An arginine is the first residue to notice at this site. Its long side chain has a greasy stem and a positively charged tip, so it can meet a binder in more than one way. It belongs to a helix of a GIY-YIG domain-containing protein from Pseudomonadota, the target here. Nearby are an exposed strand, a second helical arginine and several loops.

Target sequence: MRERTPCVYILASRPRGTLYIGVTSDLPGRLYQHRNGVTAGFVARYNVQRLVYFETCEAMDGAIAREKQLKRWHREWKLNLIERANPEWNDLASGLGIAEPLSPGD

The binder is a nanobody, numbered sequentially along the chain shown rather than by an antibody scheme. Its three variable loops are CDR1, CDR2 and CDR3.

Starting binder sequence: QVQLVESGGGLVQSGDSLRLSCTASGRIALFNRLGWYRQAPGKRRELVADIYNGGNTNYADSVKGRFTISRDNTKDTVYLQMNSLKPEDTAVYYCNASLGLDSPDYWGKGTQVTVSS

This is the structural model for those sequences.
């Protein structure tokens, strides 16, 4: 179930907290890397781990363009975007069904 | 390319319930938003209900308290539970899905719901 699907996503440290905007062709794999510290196990990365928003695009060029657009938005516009879809700031990873939630260590 | 197929429509009496289903050929967990629209004869297509991937739901005022939208990502299906149906609910009901702002919406072919008085 590892189909490559261009996505733009937003991670948050907490509701209305620090935001991280990323782009990937494999959102479940990218979330695994963020959450398990594959890139170094940094404590600071645990603070920006909750998947609070994502959009799927048909092409990687579209996803990259959308990521650049969102990075230039005022913070309030990003918060409004998130809250329109996810007003309770739920972690969307479990809703994907293929994110790391199946790890026994959690 | 995602295909959406509605089912569960039919002819019922006022006060009855129906449950519409919309099954996707792809994974609905990847859609930003899923929804139901309806179009009655001589009227514009209108939003009935939608649900975002974060759980937020919206309903048309005319159906609040009677209709419930839900989704089952494991079955790639979105549902519309329609209770206390009225003749005014008679319409073709369409499933709709959106990946995001830079993609066109996907639409089903629709399913007829007819409520007799």
């Amino acid at each position: 179930m590892r189909e490559r699907t261009p996505c733009v996503y937003i991670l948050a440290s907490r509701p209305r907290g620090t935001l991280y905007i990323g782009v990937t062709s494999d959102l479940p794999g990218r979330l695994y890397q963020h959450r398990n510290g594959v890139t170094a196990g940094f404590v600071a990365r645990y603070n920006v781990q909750r998947l609070v928003y994502f959009e799927t695009c048909e092409a990687m060029d579209g996803a990259i363009a959308r990521e650049k657009q969102l990075k230039r938005w005022h913070r309030e516009w990003k918060l409004n975007l998130i809250e329109r879809a996810n007003p309770e700031w739920n972690d969307l990873a479990s809703g994907l069904g293929i994110a790391e939630p199946l790890s026994p260590g959690d | 390319q995602v295909q959406l197929v509605e089912s569960g429509g039919g002819l019922v009496q006022s006060g009855d319930s129906l449950r519409l289903s919309c099954t996707a050929s792809g994974r609905i967990a990847l859609f930003n938003r899923l929804g139901w629209y309806r179009q009655a004869p001589g009227k514009r297509r209108e939003l009935v209900a939608d649900i975002y991937n974060g759980g937020n739901t919206n309903y048309a005022d005319s159906v609040k308290g009677r209709f419930t939208i839900s989704r089952d990502n494991t079955k790639d299906t979105v549902y519309l539970q329609m209770n206390s149906l009225k003749p005014e609910d008679t319409a073709v009901y369409y499933c709709n899905a959106s990946l995001g702002l830079d993609s066109p919406d996907y639409w089903g072919k629709g399913t007829q719901v007819t409520v007799s008085s």

The arginine is Arg66; the strand runs from Tyr53 to Cys57, and the second arginine is Arg84. In the starting model, binder Leu99 in CDR3 pairs backbone to backbone with target Thr56, while CDR2 lies near target Ala85 and Pro87. Structures and outcomes alike are a prediction model's opinion of the interface, not laboratory findings.

### Mutant 1: p.Leu99Arg

For the p.Leu99Arg variant, binding to the target probably improves, and this mutant becomes the best design so far. Leu99, in CDR3, pairs with target Thr56 through its backbone and rests its side chain on the same residue. Arg99 keeps both contacts and adds a side-chain hydrogen bond to Thr56. That may be the benefit, since leucine's side chain cannot form one. Binder Leu30 loses its contact with target Thr5.

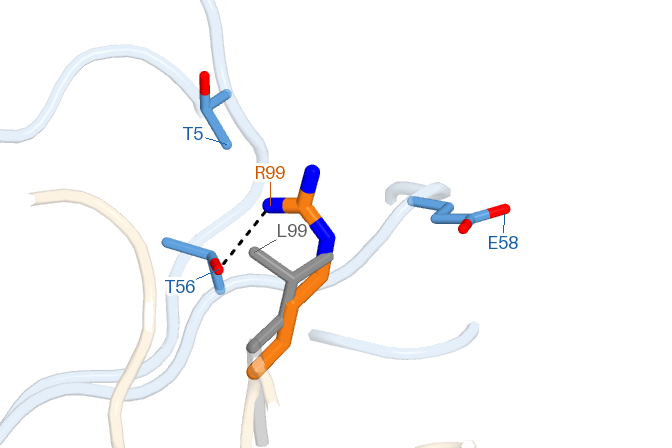
Close-up of p.Leu99Arg near target Thr5, Thr56 and Glu58 (blue), with the old leucine in gray and the new arginine in orange. Throughout, dashed lines are the polar contacts of just the one model drawn; the discussion ignores those that don't recur across predictions.

### Mutant 2: p.Leu30Asn with p.Tyr52Met

Should the binder carry p.Leu30Asn and p.Tyr52Met, its affinity for the target is predicted to fall steeply; the best design so far stands. Leu30, in CDR1, touches target Thr56 and gives it a backbone hydrogen bond. Tyr52, in CDR2, hydrogen-bonds to target Arg84 and lies against Arg84 and Ala85. With both replaced, the model finds no dependable placement. Methionine cannot replace tyrosine's side-chain hydrogen bond, which may contribute, but the pair leaves the blame undivided.

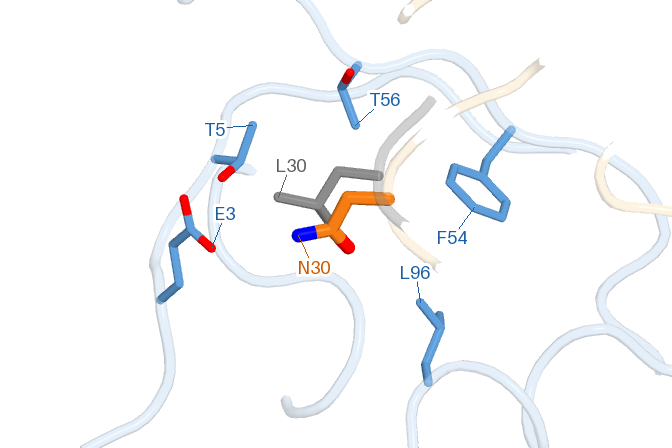
Close-up of p.Leu30Asn beside target Glu3, Thr5, Phe54, Thr56 and Leu96.

### Mutant 3: p.Asn56Val with p.Arg99Gly

Binding to the target under p.Asn56Val and p.Arg99Gly is predicted to be severely impaired, so neither change is kept. Asn56, in CDR2, hydrogen-bonds through its side chain to the backbone of target Arg84, pairs by backbone with Ala85, and touches Ala85 and Pro87. Arg99 holds Thr56 as before. The mutant has no reliable pose. Both changes remove side-chain polarity, a plausible cost, though their separate shares are unknown.

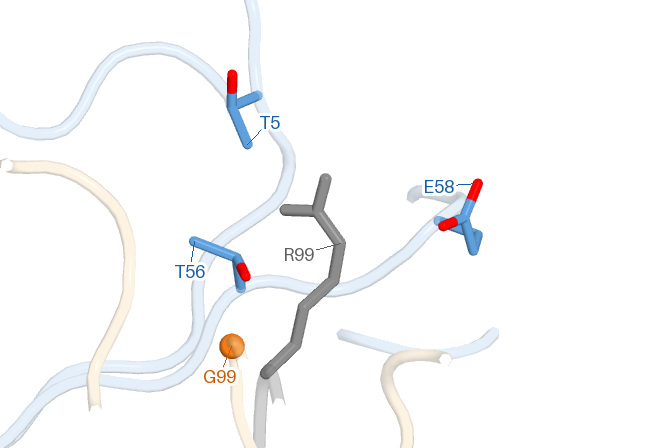
Close-up of p.Arg99Gly near target Thr5, Thr56 and Glu58.

### Mutant 4: p.Tyr52His

The p.Tyr52His change is predicted to hurt binding, and the best design so far is unchanged. Tyr52 hydrogen-bonds to target Arg84 and covers Arg84 and Ala85; His52 reaches only Ala85. Its smaller side chain probably covers too little of the target here. Elsewhere, binder Leu30 loses its side-chain contact with Thr56, and binder Gly54 its backbone pairing with Ala85.

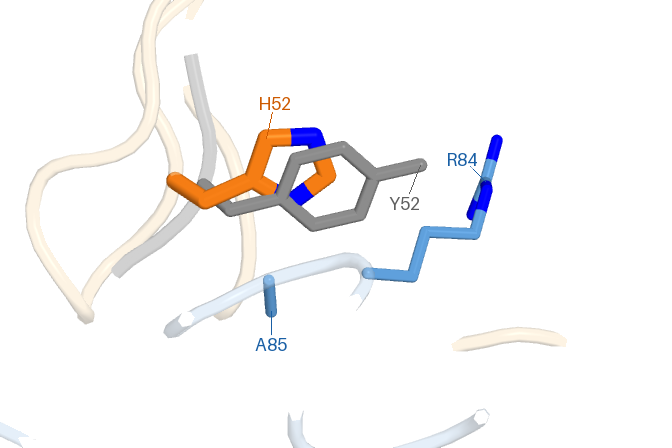
Close-up of p.Tyr52His against target Arg84 and Ala85.

### Mutant 5: p.Gly55Val with p.Leu101Asn

The predicted affinity of the p.Gly55Val and p.Leu101Asn variant, set against the best design so far, comes out far behind, and both changes are dropped. Gly55, in CDR2, only grazes target Ala85. Leu101, in CDR3, makes light contact with Glu55, Arg66, Trp73, Leu81 and Arg84. The mutant yields no trustworthy pose. Polar asparagine may be a poor substitute for leucine beside greasy Leu81, but valine at 55 could equally be responsible.

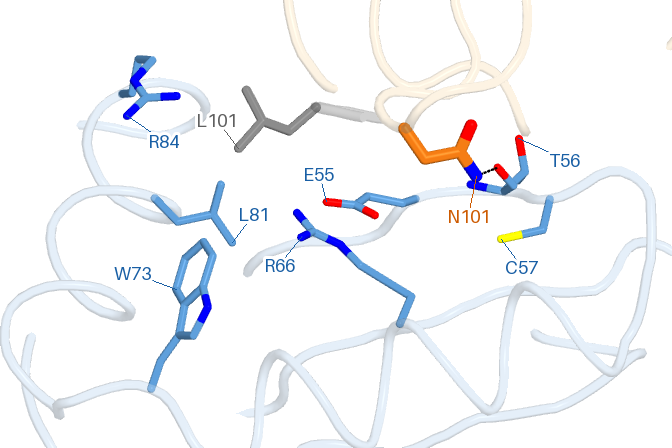
Close-up of p.Leu101Asn among target Glu55, Thr56, Cys57, Arg66, Trp73, Leu81 and Arg84.

### Mutant 6: p.Gly55Ile with p.Gly100His

The predicted binding outcome for p.Gly55Ile and p.Gly100His, with the best design so far as the point of comparison, is a heavy loss; the earlier design is retained. Both glycines make only light contact, Gly55 with target Ala85 and Gly100, in CDR3, with Glu55. Ile55 now lies against Phe54, Gly95 and Leu96, and His100 against Glu55 and Arg66, but the binder has moved. Binder Asn32 loses its hydrogen bond to the backbone of Phe54, and Asn56 trades its bond to the backbone of Arg84 for one to that of Ala85. The added bulk probably forces the move, though which residue matters more is unclear.

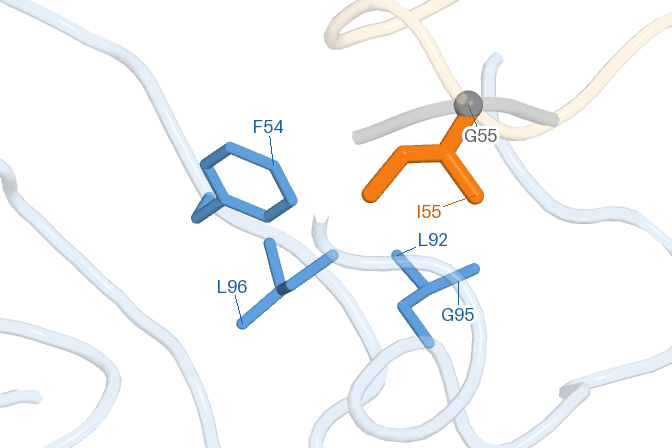
Close-up of p.Gly55Ile near target Phe54, Leu92, Gly95 and Leu96, with the old binder laid onto the new pose.

### Mutant 7: p.Leu30Ile with p.Tyr106Leu

For the p.Leu30Ile and p.Tyr106Leu variant, binding to the target probably deteriorates, and it is not carried forward. Ile30 keeps the backbone hydrogen bond to target Thr56 but loses the side-chain contact. Tyr106, in CDR3, hydrogen-bonds to target Glu58; Leu106 has no lasting contact, as expected of a side chain that cannot hydrogen-bond. Binder Asp102 also loses its salt bridge with Arg66. The two changes cannot be judged separately.

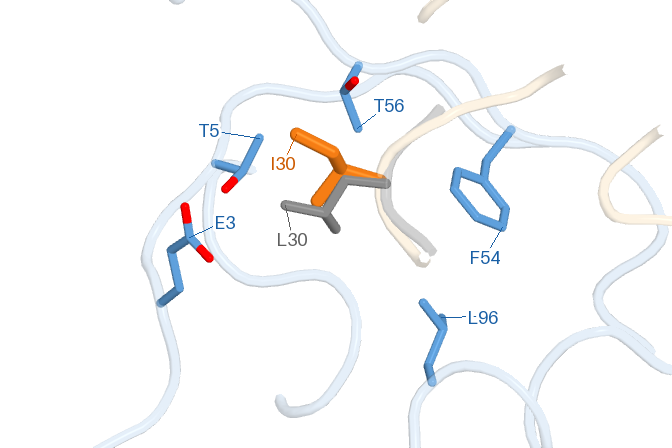
Close-up of p.Leu30Ile beside target Glu3, Thr5, Phe54, Thr56 and Leu96.

### Mutant 8: p.Phe31Leu with p.Asn32Val

Should the binder carry p.Phe31Leu and p.Asn32Val, its affinity for the target is predicted to rise markedly; this is now the best design so far. Residue 31, in CDR1, has no steady target contact before or after. Neighboring Asn32 gives up its side-chain hydrogen bond to the backbone of target Phe54, and Val32 rests on Glu55 instead. Binder Leu101 gains contact with Tyr53 and Arg84, and Asp102 with Arg66, while Leu30 lets go of Thr56. These exchanges do not fully explain so large a gain, nor do they divide the credit.

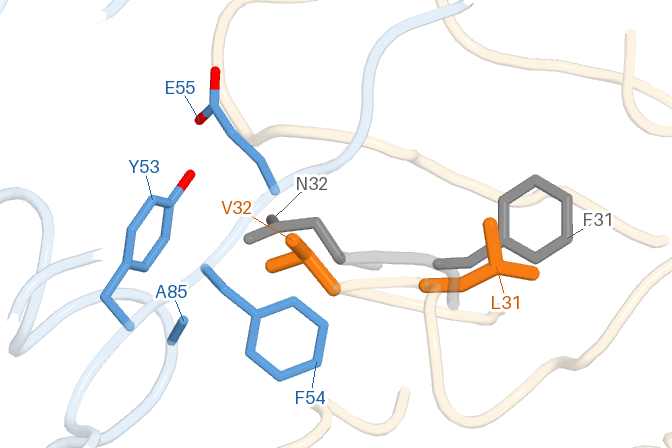
Close-up of p.Asn32Val and p.Phe31Leu near target Tyr53, Phe54, Glu55 and Ala85.

### Mutant 9: p.Val32Glu

Binding to the target under p.Val32Glu is predicted to be severely impaired, and valine stays. Val32 lies against target Glu55. Glu32 appears in a different pose altogether, hydrogen-bonded to Tyr20 and the backbone of Val23, touching Tyr20 and Gly22, and salt-bridged to Arg30. Repulsion between like charges, Glu32 and Glu55, may disfavor the original placement.

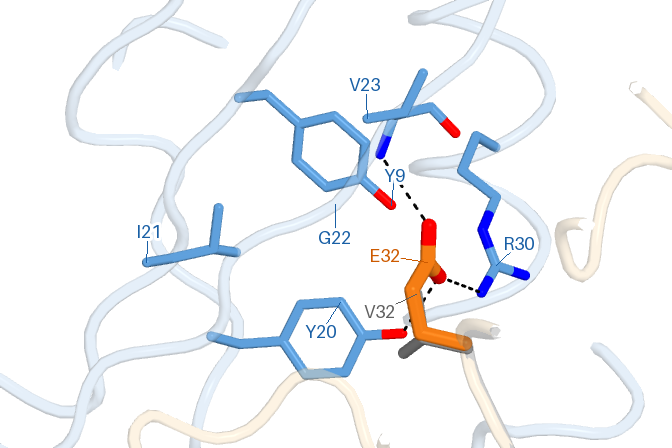
Close-up of p.Val32Glu near target Tyr9, Tyr20, Ile21, Gly22, Val23 and Arg30, with the old binder laid onto the new pose.

### Mutant 10: p.Leu101Phe

The p.Leu101Phe change is predicted to hurt binding, so leucine remains in the best design so far. Both side chains touch target Tyr53, Leu81, Arg84 and Ala85, but Phe101 loses the backbone hydrogen bond to Tyr53. Next to it, binder Asp102 loses its contact with Arg66 and its salt bridge with Arg84. The larger ring may crowd this stretch of CDR3. A regained backbone bond from Leu30 to Thr56 does not make up the difference.

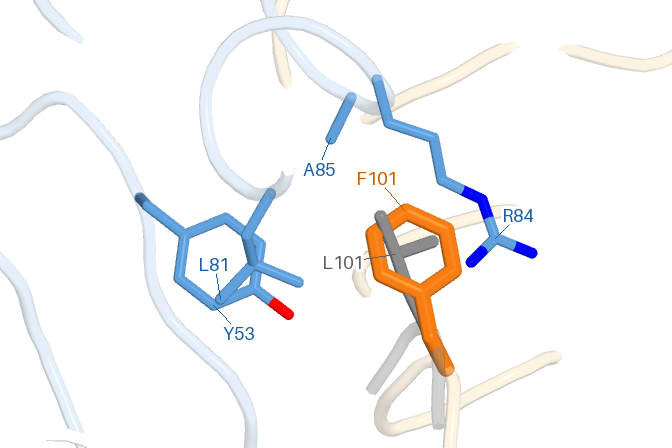
Close-up of p.Leu101Phe among target Tyr53, Leu81, Arg84 and Ala85.

### Mutant 11: p.Gly54Ser with p.Ser98Lys

The predicted affinity of the p.Gly54Ser and p.Ser98Lys variant, set against the best design so far, comes out ahead, and both changes are kept. Gly54, in CDR2, has a backbone hydrogen bond to target Asn90. Ser54 retains it, adds a side-chain hydrogen bond to the backbone of Ala85, and touches Asn86. Residue 98, in CDR3, has no steady contact either way. The new polar side chain at 54 is the likelier source of the gain, but no mutant tests it alone. Binder Leu30 regains its backbone bond to Thr56, while Val32 leaves Glu55.

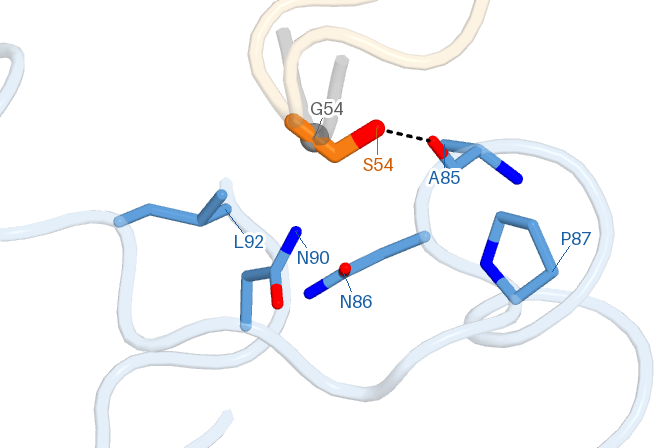
Close-up of p.Gly54Ser near target Ala85, Asn86, Pro87, Asn90 and Leu92.

### Mutant 12: p.Leu30Ser with p.Asp102Trp

The predicted binding outcome for p.Leu30Ser and p.Asp102Trp, with the best design so far as the point of comparison, is a large loss, and the pair is set aside. Leu30 touches target Thr5 and Thr56 and hydrogen-bonds to Thr56 by its backbone; Ser30 merely skims Phe54 and Thr56. Asp102, in CDR3, forms salt bridges with Arg66 and Arg84, whereas Trp102 lies against Trp73. Losing a negative charge between two arginines is a likely cost, though Ser30 may share the blame.

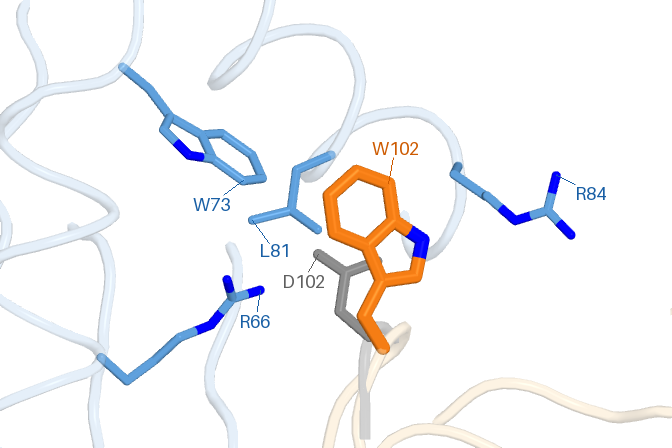
Close-up of p.Asp102Trp near target Arg66, Trp73, Leu81 and Arg84.

### Mutant 13: p.Tyr52Ile

For the p.Tyr52Ile variant, binding to the target probably deteriorates, and tyrosine is kept. Both side chains rest on target Ala85, but isoleucine is smaller and probably covers less. Binder Ser54 loses its backbone hydrogen bond to Asn90, and Asp102 its contact with Arg66. New contacts from Val32 to Glu55 and from Arg99 to Cys57 do not compensate.

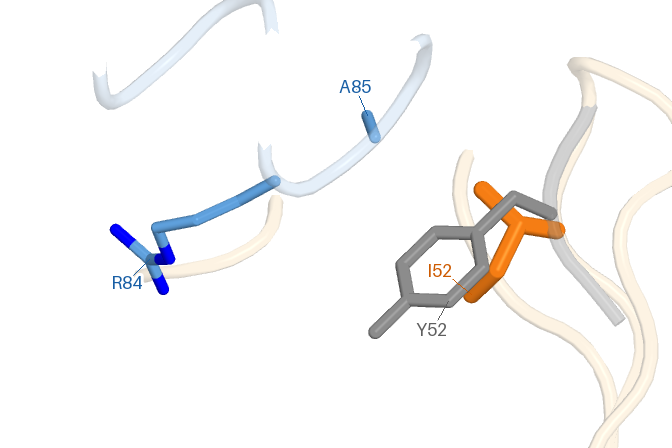
Close-up of p.Tyr52Ile against target Arg84 and Ala85.

### Mutant 14: p.Arg99Phe with p.Leu101Glu

Should the binder carry p.Arg99Phe and p.Leu101Glu, its affinity for the target is predicted to fall sharply; the best design so far is untouched. Phe99 keeps the backbone pairing and contact with target Thr56 but loses the side-chain hydrogen bond. Glu101 retains the backbone bond to Tyr53 and gains a salt bridge with Arg84, yet leaves Ala85, while binder Asp102 loses its own salt bridge with Arg84. A charge beside greasy Leu81 may be costly, but the two changes remain entangled.

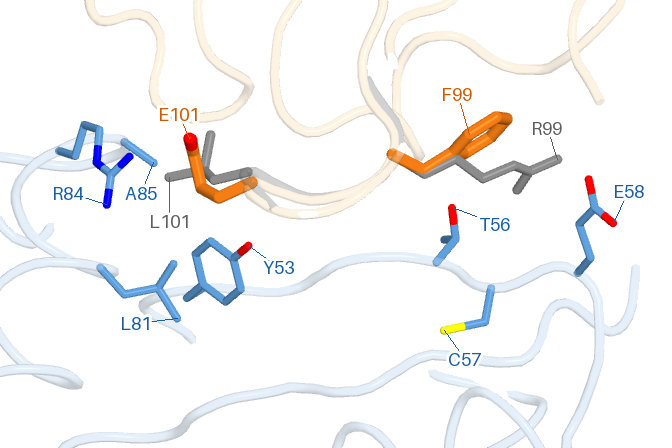
Close-up of p.Leu101Glu and p.Arg99Phe near target Tyr53, Thr56, Cys57, Glu58, Leu81, Arg84 and Ala85.

### Mutant 15: p.Val32Leu with p.Leu101Phe

Binding to the target under p.Val32Leu and p.Leu101Phe is predicted to be preserved, about level with the best design so far, which is retained. Val32 and Leu32 both touch target Tyr53, one greasy side chain standing in for another. Phe101 again loses the backbone bond to Tyr53, and Asp102 its contact with Arg66 and salt bridge with Arg84. Binder Asn53 gains contact with Phe54. The contacts do not show why these losses leave the prediction level.

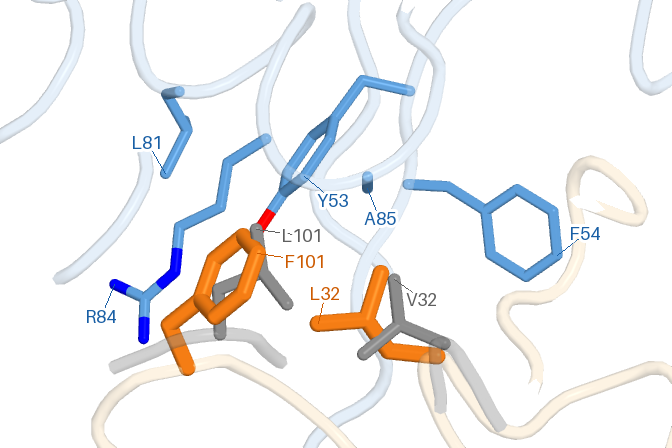
Close-up of p.Leu101Phe and p.Val32Leu near target Tyr53, Phe54, Leu81, Arg84 and Ala85.

### Mutant 16: p.Arg27Lys with p.Asn56Ser

The p.Arg27Lys and p.Asn56Ser change is predicted to be roughly neutral for binding, and the best design so far stays as it is. Arg27, in CDR1, brushes target Glu3, and Lys27 has no steady contact. Asn56 and Ser56 both rest on Pro87. Swapping one small polar residue for another probably alters little there.

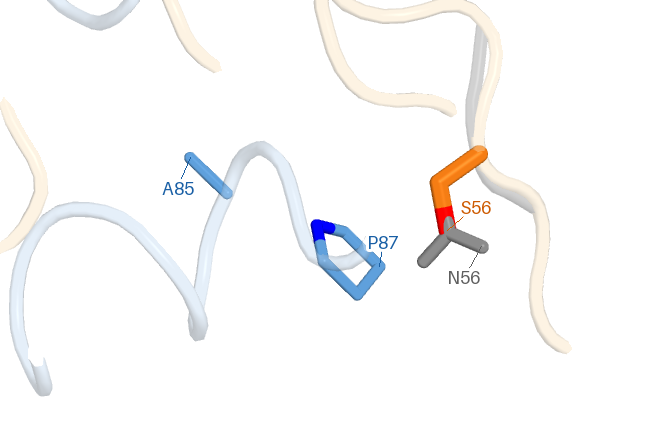
Close-up of p.Asn56Ser near target Ala85 and Pro87.

### Mutant 17: p.Gly100Pro

The predicted affinity of the p.Gly100Pro variant, set against the best design so far, comes out far behind, so glycine remains. Gly100 lightly meets target Tyr53 and Glu55. With proline, the model no longer commits to a placement. Proline's greater size probably does not fit so close to the strand.

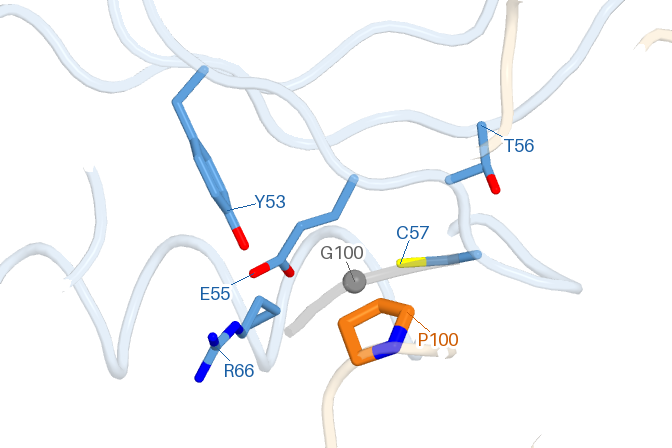
Close-up of p.Gly100Pro near target Tyr53, Glu55, Thr56, Cys57 and Arg66.

### Mutant 18: p.Asn53Thr with p.Gly100Asp

The predicted binding outcome for p.Asn53Thr and p.Gly100Asp, with the best design so far as the point of comparison, is a severe loss, and neither change is adopted. Asn53, in CDR2, makes slight contact with target Phe54 and Leu92, and Gly100 with Tyr53 and Glu55. No credible pose survives. Added bulk at 100 is again a plausible cause, but threonine at 53 is not cleared.

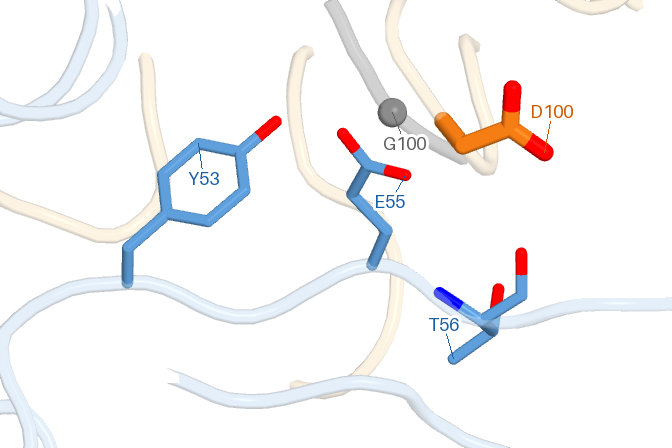
Close-up of p.Gly100Asp near target Tyr53, Glu55 and Thr56.

### The final design

The overall best is the mutant that gained p.Gly54Ser and p.Ser98Lys, which also carries p.Leu99Arg, p.Phe31Leu and p.Asn32Val. It is predicted to bind far better than the starting design.

Final binder sequence: QVQLVESGGGLVQSGDSLRLSCTASGRIALLVRLGWYRQAPGKRRELVADIYNSGNTNYADSVKGRFTISRDNTKDTVYLQMNSLKPEDTAVYYCNAKRGLDSPDYWGKGTQVTVSS

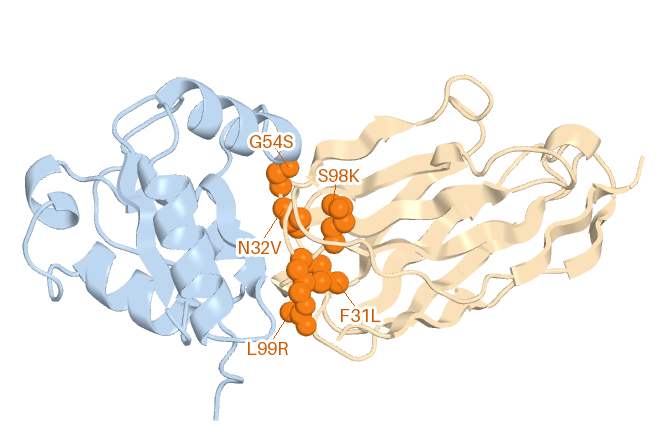
The whole final complex, with the target in pale blue, the binder in pale orange, and the side chains that differ from the start as orange spheres.

### What this target wants from a binder

The predictions favor a CDR3 that runs along the target strand. Position 99 pairs with Thr56 by backbone and does best with a side chain that also hydrogen-bonds there, as arginine does. Position 101 favors a greasy side chain against Tyr53, Leu81, Arg84 and Ala85: leucine is the safest choice, phenylalanine is worse or level, and the polar or charged replacements fail in company with other changes. Asp102 suits the two arginines, Arg66 and Arg84, and Tyr106 suits Glu58, though each was replaced only alongside a change at Leu30.

In CDR1, position 32 favors valine, tolerates leucine in a paired test, and should not carry a negative charge. Leu30 looks worth keeping, although it was never tested alone. In CDR2, tyrosine at 52 outperforms histidine and isoleucine against Ala85, serine at 54 appears useful near Ala85 and Asn90, and position 56 seems to accept a small polar residue beside Pro87.

Above all, the predictions favor leaving Gly100 bare: proline alone is heavily penalized, and histidine and aspartate fail in pairs. Bulk at Gly55 is suspect too, though it was never tried by itself.